Designing a minibinder for the AbiEii toxin

The target is the nucleotidyl transferase AbiEii toxin of a type IV toxin-antitoxin system from Bacillota.

Target sequence: MDINEMIDMYMEDGLTRELAAARVCQDVVLKAISIGPLNRNVTIKGGVVMRSITNNNRRATRDIDLDFIHYSISDESIRLFVEKLNCIDGLNIAITGDIKELKHQDYHGKSIEVLITDESGNSISSKIDIGVHKDLDVEQEEYCFDVCMDENGASLLKNTVEQSFTEKLRSLLIFGSNSRRYKDIYDMYYQKTVAKRDKLLNLIDHYIFSDSGMRENTMGEIITRVSNTFKDKQYLKRVDSSRQRWVDDDINEIADAIVKYLSDLNVL

Starting binder sequence: MEEDFTAKVNDDGIILYFIQKNGKLFVARQFTTNKGEIKTSFWETDPPYEDITEEEQQEHVKELREEAEEQRRRQ

Predicted structure:
Amino acid sequence: MDINEMIDMYMEDGLTRELAAARVCQDVVLKAISIGPLNRNVTIKGGVVMRSITNNNRRATRDIDLDFIHYSISDESIRLFVEKLNCIDGLNIAITGDIKELKHQDYHGKSIEVLITDESGNSISSKIDIGVHKDLDVEQEEYCFDVCMDENGASLLKNTVEQSFTEKLRSLLIFGSNSRRYKDIYDMYYQKTVAKRDKLLNLIDHYIFSDSGMRENTMGEIITRVSNTFKDKQYLKRVDSSRQRWVDDDINEIADAIVKYLSDLNVL
Amino acid sequence: MEEDFTAKVNDDGIILYFIQKNGKLFVARQFTTNKGEIKTSFWETDPPYEDITEEEQQEHVKELREEAEEQRRRQ
Repeated sequence: MDINEMIDMYMEDGLTRELAAARVCQDVVLKAISIGPLNRNVTIKGGVVMRSITNNNRRATRDIDLDFIHYSISDESIRLFVEKLNCIDGLNIAITGDIKELKHQDYHGKSIEVLITDESGNSISSKIDIGVHKDLDVEQEEYCFDVCMDENGASLLKNTVEQSFTEKLRSLLIFGSNSRRYKDIYDMYYQKTVAKRDKLLNLIDHYIFSDSGMRENTMGEIITRVSNTFKDKQYLKRVDSSRQRWVDDDINEIADAIVKYLSDLNVL
Repeated sequence: MEEDFTAKVNDDGIILYFIQKNGKLFVARQFTTNKGEIKTSFWETDPPYEDITEEEQQEHVKELREEAEEQRRRQ
């Protein structure tokens, strides 16, 4: 259980040392949650999920994003959560620095940095962003993540692709051509190929049409808003040239495909 | 040290207020609902945007500041 040996394994698979270290940190945290007492109190989201479902090293991520389910986001509860991650022989996991608030009108989350050390004195660190899964009717998916220290993986709950697509769509509707979440466009382009139509329509109703904080009340309004955003040439140029781009297809083809996909959802 | 500012951006009938205060950027969103009610939401954007570098973020802030200055000249 030497951290450097695990990093070397991922570097042999073609990752840079930085990305390999981030992946090892993710694997340790995922495994520790999966075998610990809070494994049903967490759902994994964000880039870790996207990397895993795409099986694509270009969709790399450095951070870990998760939401608590039926578990407090108080500083005391977060410290206890991290203490419970200390269930892998030969590894120590501790918070470094302060627990930071991520707060706005409709969201209250926390951000922590954790340090993982082994018995040889090697260390790696990562940021964990922690939210709360408030909509208990929104089903989370059972999923087994591949992890380098266990051939059996780490079995956890994760956000569905439909939930992820809907959250990205919601953000795009809010900010329009002023969005700086360029990676979301490429994520949505992939997610449209695997999302289940009925689940996606239910979530769009839940997070967009039923939310009085959103302007859009129909798929037609969503399609119009997204189409108008994609007509902004400066916006598309920024998406096209983003350093976080992980898809090679032509940007105009990507934009057209997303609009067409949304239009096809509206038919039935 | 750059001054605080507010830039008003109309994006497809939604008003975004980009507010820089003490080096942090915030966004307030205002729109009229189908029932004629004015709604306002507020987001903190102080953490760097996920997909852009610090340099790219500073360029965005510069663009917003120039917009705010132009808006003052128009009135």

All structures and effects on binding described here are computed predictions, plausible but never measured.

1. The binder's W43 rests against target H104 and I174, while its K39 grazes target S212. What do K39Q and W43T do to predicted affinity? They lower it sharply. The candidate cannot be placed reliably on the target, so the starting design remains the parent sequence. Losing tryptophan's broad ring is a plausible cause, although K39Q may contribute.

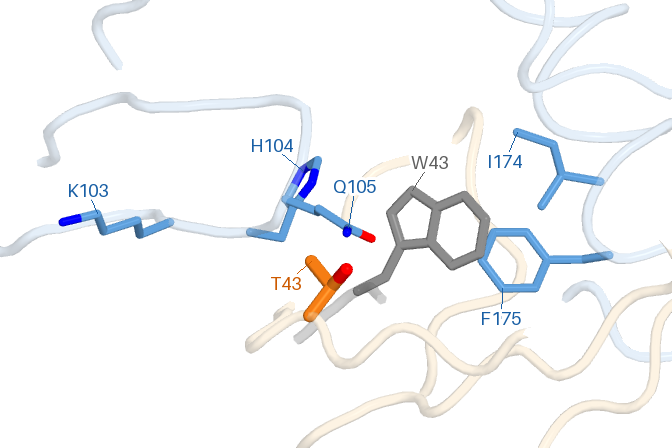
W43T is overlaid on the parent's pose, with the old side chain gray, the new one orange and target residues, including H104 and I174, blue. The close-ups each come from a single predicted structure, whose polar contacts are dashed; the text goes by what most predictions agree on, which may be fewer bonds.

2. In a binder loop, D12 forms salt bridges with target R215 and R225 and a hydrogen bond with N228; binder F18 brushes target N178. How do D12M and F18M change affinity? They probably lower it greatly, as the prediction finds no dependable binding position. Methionine cannot pair with arginine as aspartate does, which may explain the loss, though neither mutation is tested alone.

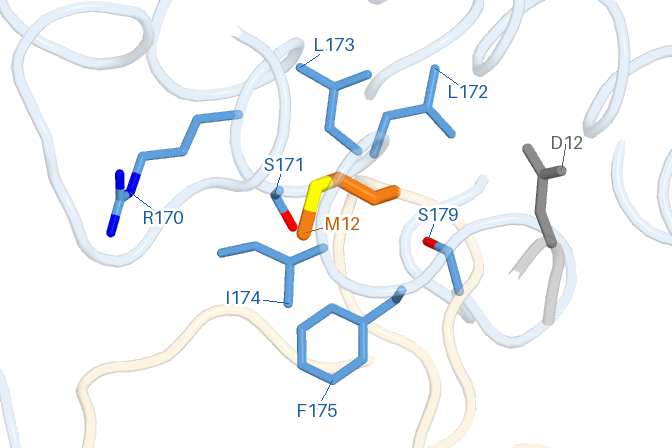
D12M is overlaid on the parent's pose, with target residues including R170, I174 and F175.

3. K39G and E44R alter the binder's fourth strand, where K39 skims target S212 and E44 skims target K103 and H104. What is the predicted consequence for binding? Decline. The drop is large, and the binder's placement becomes uncertain. Glycine may loosen the strand, or arginine may repel target K103.

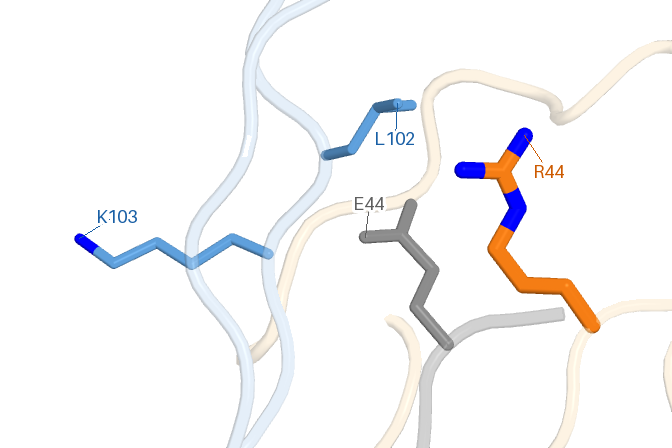
E44R is overlaid on the parent's pose beside target L102 and K103.

4. D12T replaces the binder aspartate that pairs with target R215 and R225, and F42L replaces a ring lying against target Q105. What does this do to modelled affinity? It lowers it steeply, leaving no trustworthy complex. Threonine can form hydrogen bonds but lacks the charge for salt bridges, and the missing ring could matter too.

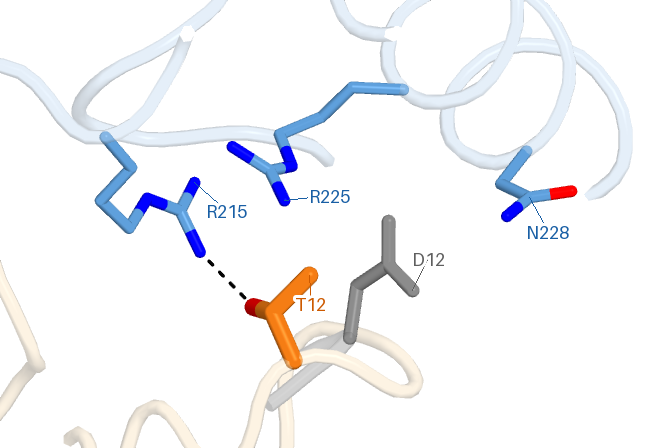
D12T is shown with target R215, R225 and N228.

5. F42Y adds only a hydroxyl to that same binder ring beside target Q105. How does it change affinity? The prediction is a severe fall, with no settled binding arrangement. Since the leucine candidate also fares badly, this position may prefer an unmodified phenyl ring, but the contact with Q105 does not explain so large an effect.

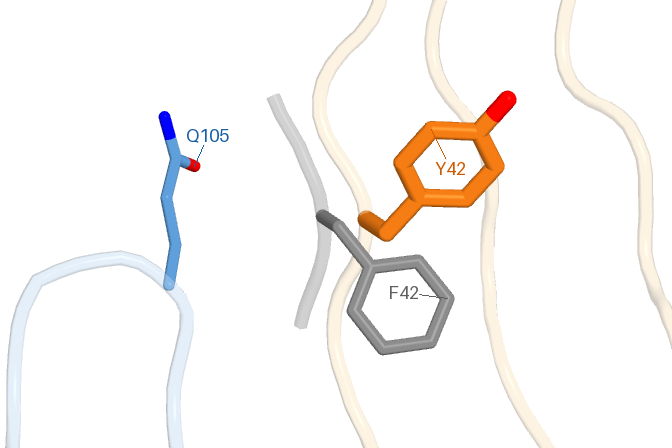
F42Y is shown beside target Q105.

6. F18T and E44N change binder strand residues at the fringe of the interface, the former near target N178 and the latter near target K103 and H104. Which word describes the expected effect on binding? Decline. It is a steep one, and no reliable complex emerges. Such faint contacts explain little, though removing a bulky phenylalanine might disturb the binder's own packing.

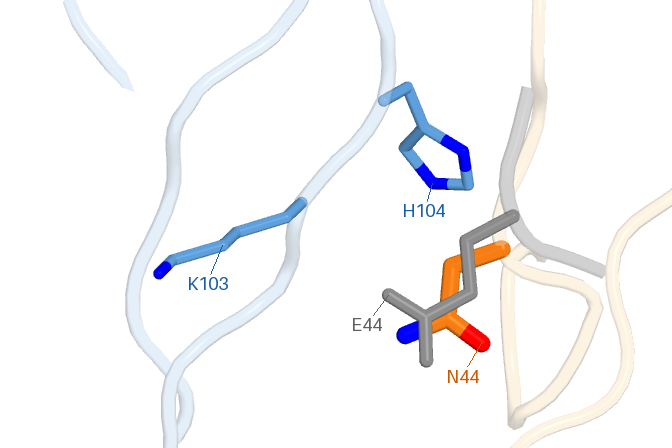
E44N is shown with target K103 and H104.

7. In the binder's loops, N34 has no lasting contact with the target, while E50 forms a salt bridge with target K183. What do N34S and E50T do to computed affinity? They lower it greatly, and the binder's position is left in doubt. The lost charge pair is one possible reason, and a change in loop shape is another.

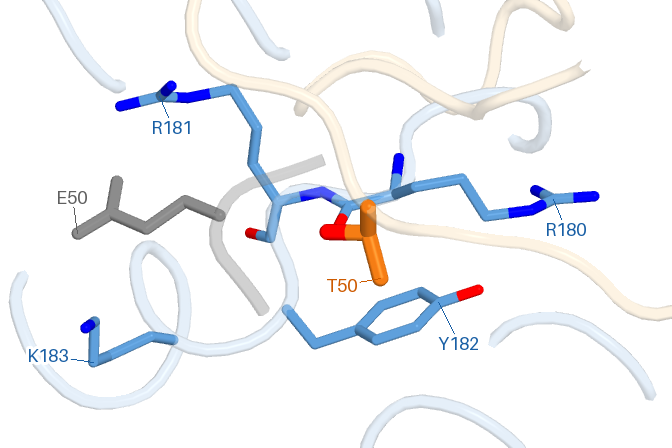
E50T is overlaid on the parent's pose with target R180, R181, Y182 and K183.

8. S41Q changes a binder strand residue with no regular target partner, and W43K replaces the ring against target H104 and I174. How does the pair change affinity? It probably lowers it a great deal, since no convincing complex is predicted. Lysine, like threonine, seems a poor substitute for a flat, largely nonpolar ring, although each comes with a second mutation.

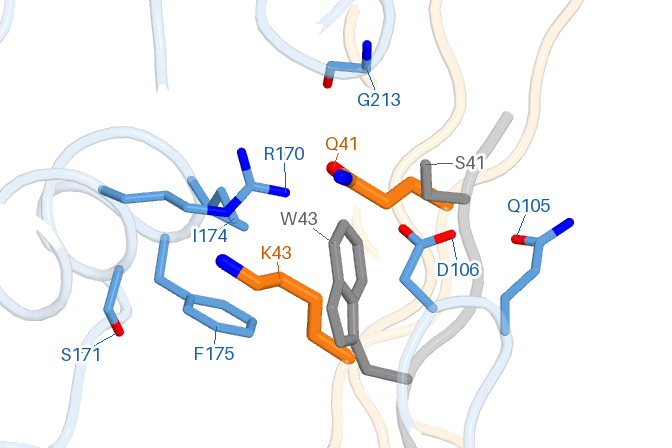
W43K and S41Q are overlaid on the parent's pose, with target residues including Q105, I174 and F175.

9. E56D shortens an acidic residue in the binder's helix that has no consistent target contact. What is the predicted consequence for binding? Improvement. D56 just reaches target Q244, and binder D11 gains hydrogen bonds to the side chain and backbone of target N178. Meanwhile, binder V27 loses its packing against target F175, and binder E50 its salt bridge to target K183. The benefit may come from a shift in how the whole binder sits. This candidate becomes the parent sequence.

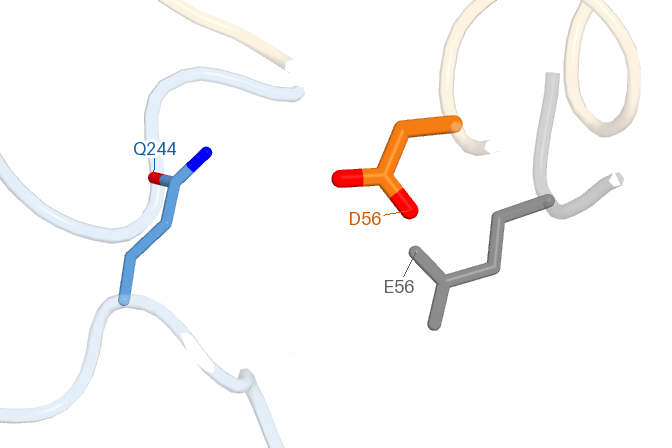
E56D is shown with target Q244.

10. Binder S41 now grazes target Q105, and H60, in the binder's helix, leans on target R180. What do S41F and H60F do to expected affinity? They lower it sharply. No reliable placement is found, and the parent sequence stays. A bulky ring in place of serine may crowd the area near Q105, but this pair alone cannot show which mutation is responsible.

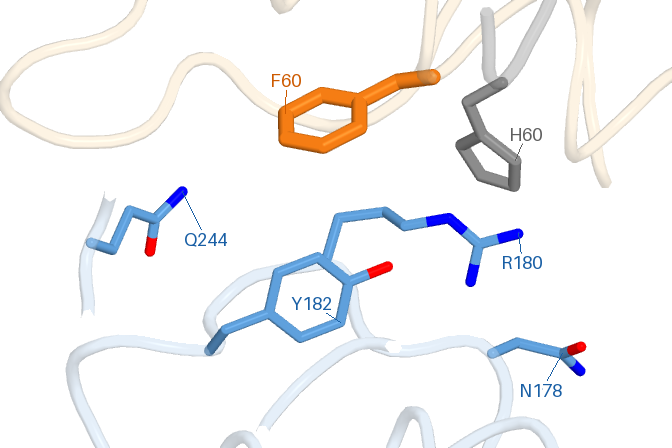
H60F is shown with target N178, R180, Y182 and Q244.

11. D12L removes the binder carboxylate held by target R215, R225 and N228, while K39E reverses a charge at the edge of target S212. How do they change affinity? They are predicted to lower it drastically, with no clear docking position. Methionine, threonine and leucine all lack the charge of D12, which suggests that it matters, though each arrives with another mutation.

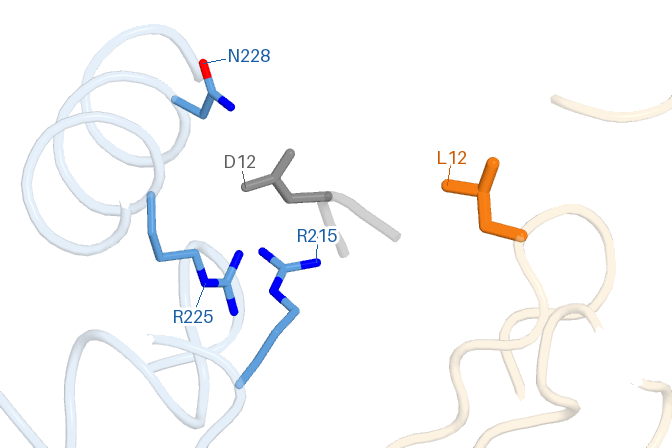
D12L is overlaid on the parent's pose with target R215, R225 and N228.

12. N22D and T45Y alter binder loop residues that have no persistent target contacts. Which word sums up the modelled effect on binding? Improvement. Y45 settles against target F175, while D22 still has no regular partner. Elsewhere, binder L16 also meets F175, binder Y49 meets target R181, and binder D46 forms a backbone hydrogen bond with target K103. Binder D11 loses its bond to the backbone of target N178, and binder I52 its packing against target R180. The new aromatic contact is the likelier source of the gain, though it is not isolated. Both mutations are kept.

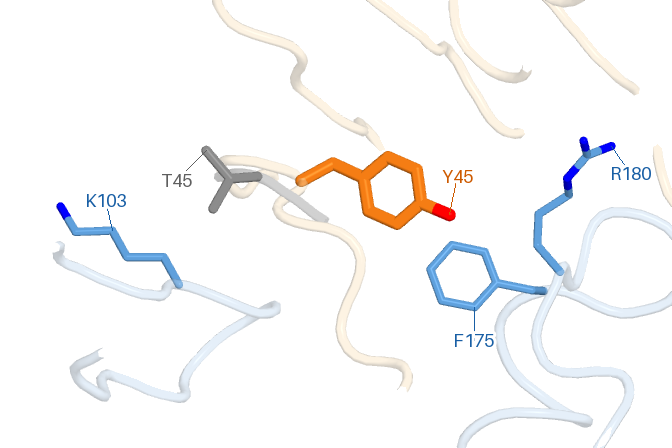
T45Y is shown with target K103, F175 and R180.

13. Binder V9, on the first strand, brushes target N178. In a binder loop, D51 hydrogen-bonds to target T61, R62 and D63 and pairs with K183, but sits close to the negative charge of D63. What do V9F and D51G do to predicted affinity? They raise it. F9 lies against N178, G51 only skims K183, and binder D11 regains its bond to the N178 backbone. Fuller packing, relief of charge repulsion or both may outweigh the lost bonds. Both mutations join the parent sequence.

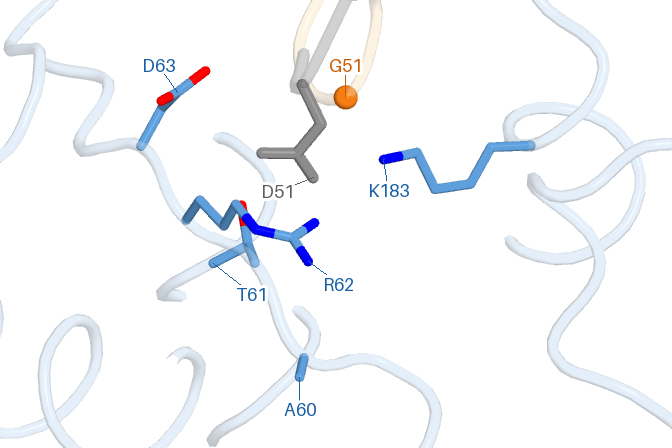
D51G is shown with target T61, R62, D63 and K183.

14. Q30R adds a positive charge on the binder's third strand, where glutamine makes no sustained target contact. How does it change affinity? It probably leaves it about the same, according to the prediction. R30 finds no partner either, which may be why. Binder E50 trades a hydrogen bond with target T61 for contact with G46 and an unfavorable approach to D187, while binder E59 gains a salt bridge with target R243. The mutation is not kept.

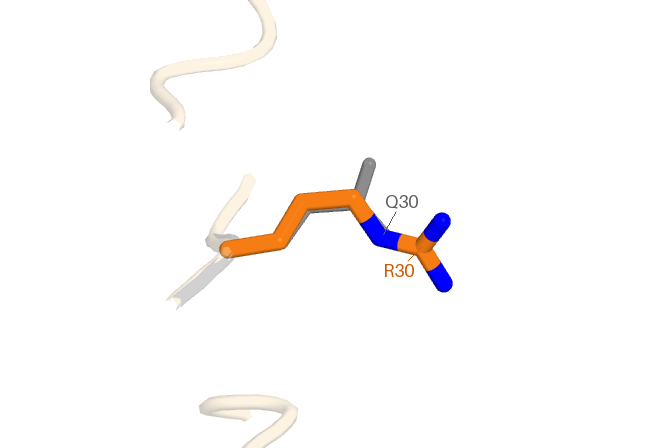
Q30R is shown with no target residue near enough to draw.

15. Binder loop residue P48 lightly touches target K127 and D129, and binder H60 still leans on target R180. What is the expected consequence of P48D and H60F for binding? Improvement. D48 forms a salt bridge with K127 and contacts target L102, while F60 keeps the packing against R180. Binder Y49, E50 and I52 gain contacts with target Y107, R181 and R180, respectively. Binder D46 loses its bond to target K103, and E50 its links to target G47 and R59. The new charge pair plausibly helps, and both mutations are carried forward. H60F is evidently tolerable here, which casts suspicion on S41F in candidate 10, although the parent sequence has changed since then.

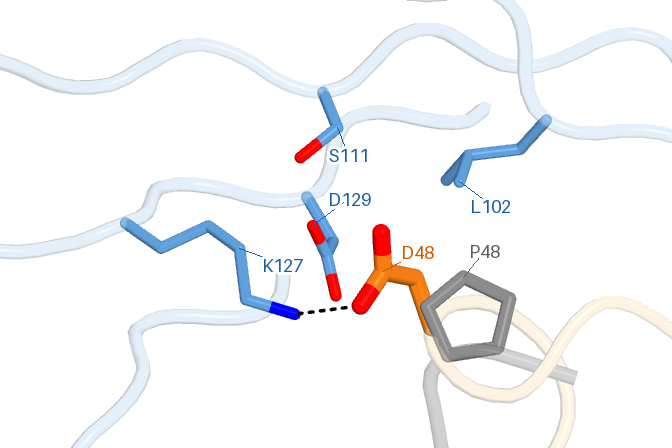
P48D is shown with target L102, S111, K127 and D129.

16. On the binder's helix, E55 and D56 now both form salt bridges with target R243, and D56 hydrogen-bonds to target Q244. What do E55W and D56Y do to computed affinity? They lower it. Neither ring finds a lasting contact, and binder E59 also loses its bridge to R243. New hydrogen bonds from binder Y49 and E50 to target R181 and H104, respectively, apparently cannot make up for the lost charge pairs. The parent sequence stays.

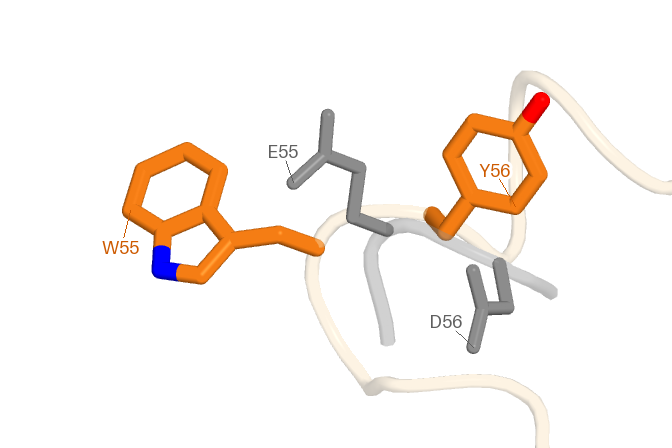
E55W and D56Y are shown with the parent overlaid on the new pose and no target residue near enough to draw.

17. On the binder's third strand, V27 touches target F175, and F31 lies across target G213, M214 and R215. How do V27M and F31Y change affinity? They probably lower it, by this prediction. M27 keeps the contact with F175, but binder F18 loses its own. Y31 still rests on R215 but hydrogen-bonds to the G213 and M214 backbone instead of packing there. Methionine may displace F18, or the new bonds may not repay the cost of stripping water from a hydroxyl. Neither mutation is kept.

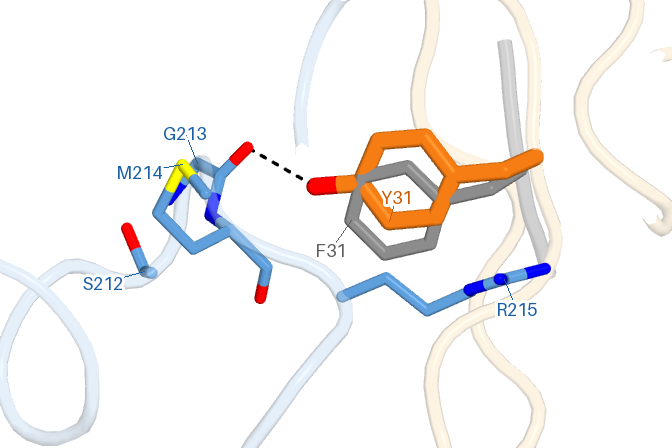
F31Y is shown with target S212, G213, M214 and R215.

The best design is candidate 15, which carries V9F, N22D, T45Y, P48D, D51G, E56D and H60F. It is predicted to bind far better than the starting design, and its interface is modelled with confidence.

Final binder sequence: MEEDFTAKFNDDGIILYFIQKDGKLFVARQFTTNKGEIKTSFWEYDPDYEGITEEDQQEFVKELREEAEEQRRRQ

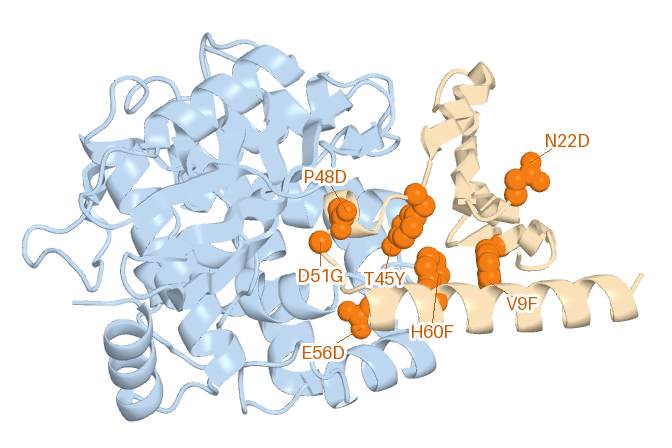
The final complex is shown with the target pale blue, the binder pale orange and the side chains that differ from the start as orange spheres.

The predictions favor a binder that covers the target's I174, F175 and N178 with nonpolar side chains. Binder F9, L16, F18, V27, W43 and Y45 supply that surface, with W43 also reaching target H104 and Q105. Other rings extend it: binder F31 against target G213 to R215, binder Y49 against target H104 and Y107, and binder F60 against target R180.

Around this patch, they favor acidic side chains facing the target's basic ones. Binder D11 pairs with target R225 and hydrogen-bonds to S177 and N178, and binder D12 pairs with target R215 and R225. Binder D48 meets target K127, binder E63 meets target R180, and binder E55, D56 and E59 gather around target R243.

The predictions disfavor uncharged replacements at binder position 12, rings at 55 and 56, the loss of W43 and changes to F42, and possibly tyrosine at 31 or an acid at 51 beside target D63. Of these warnings, only the one against F42Y rests on a lone mutation; the others are inferred from pairs.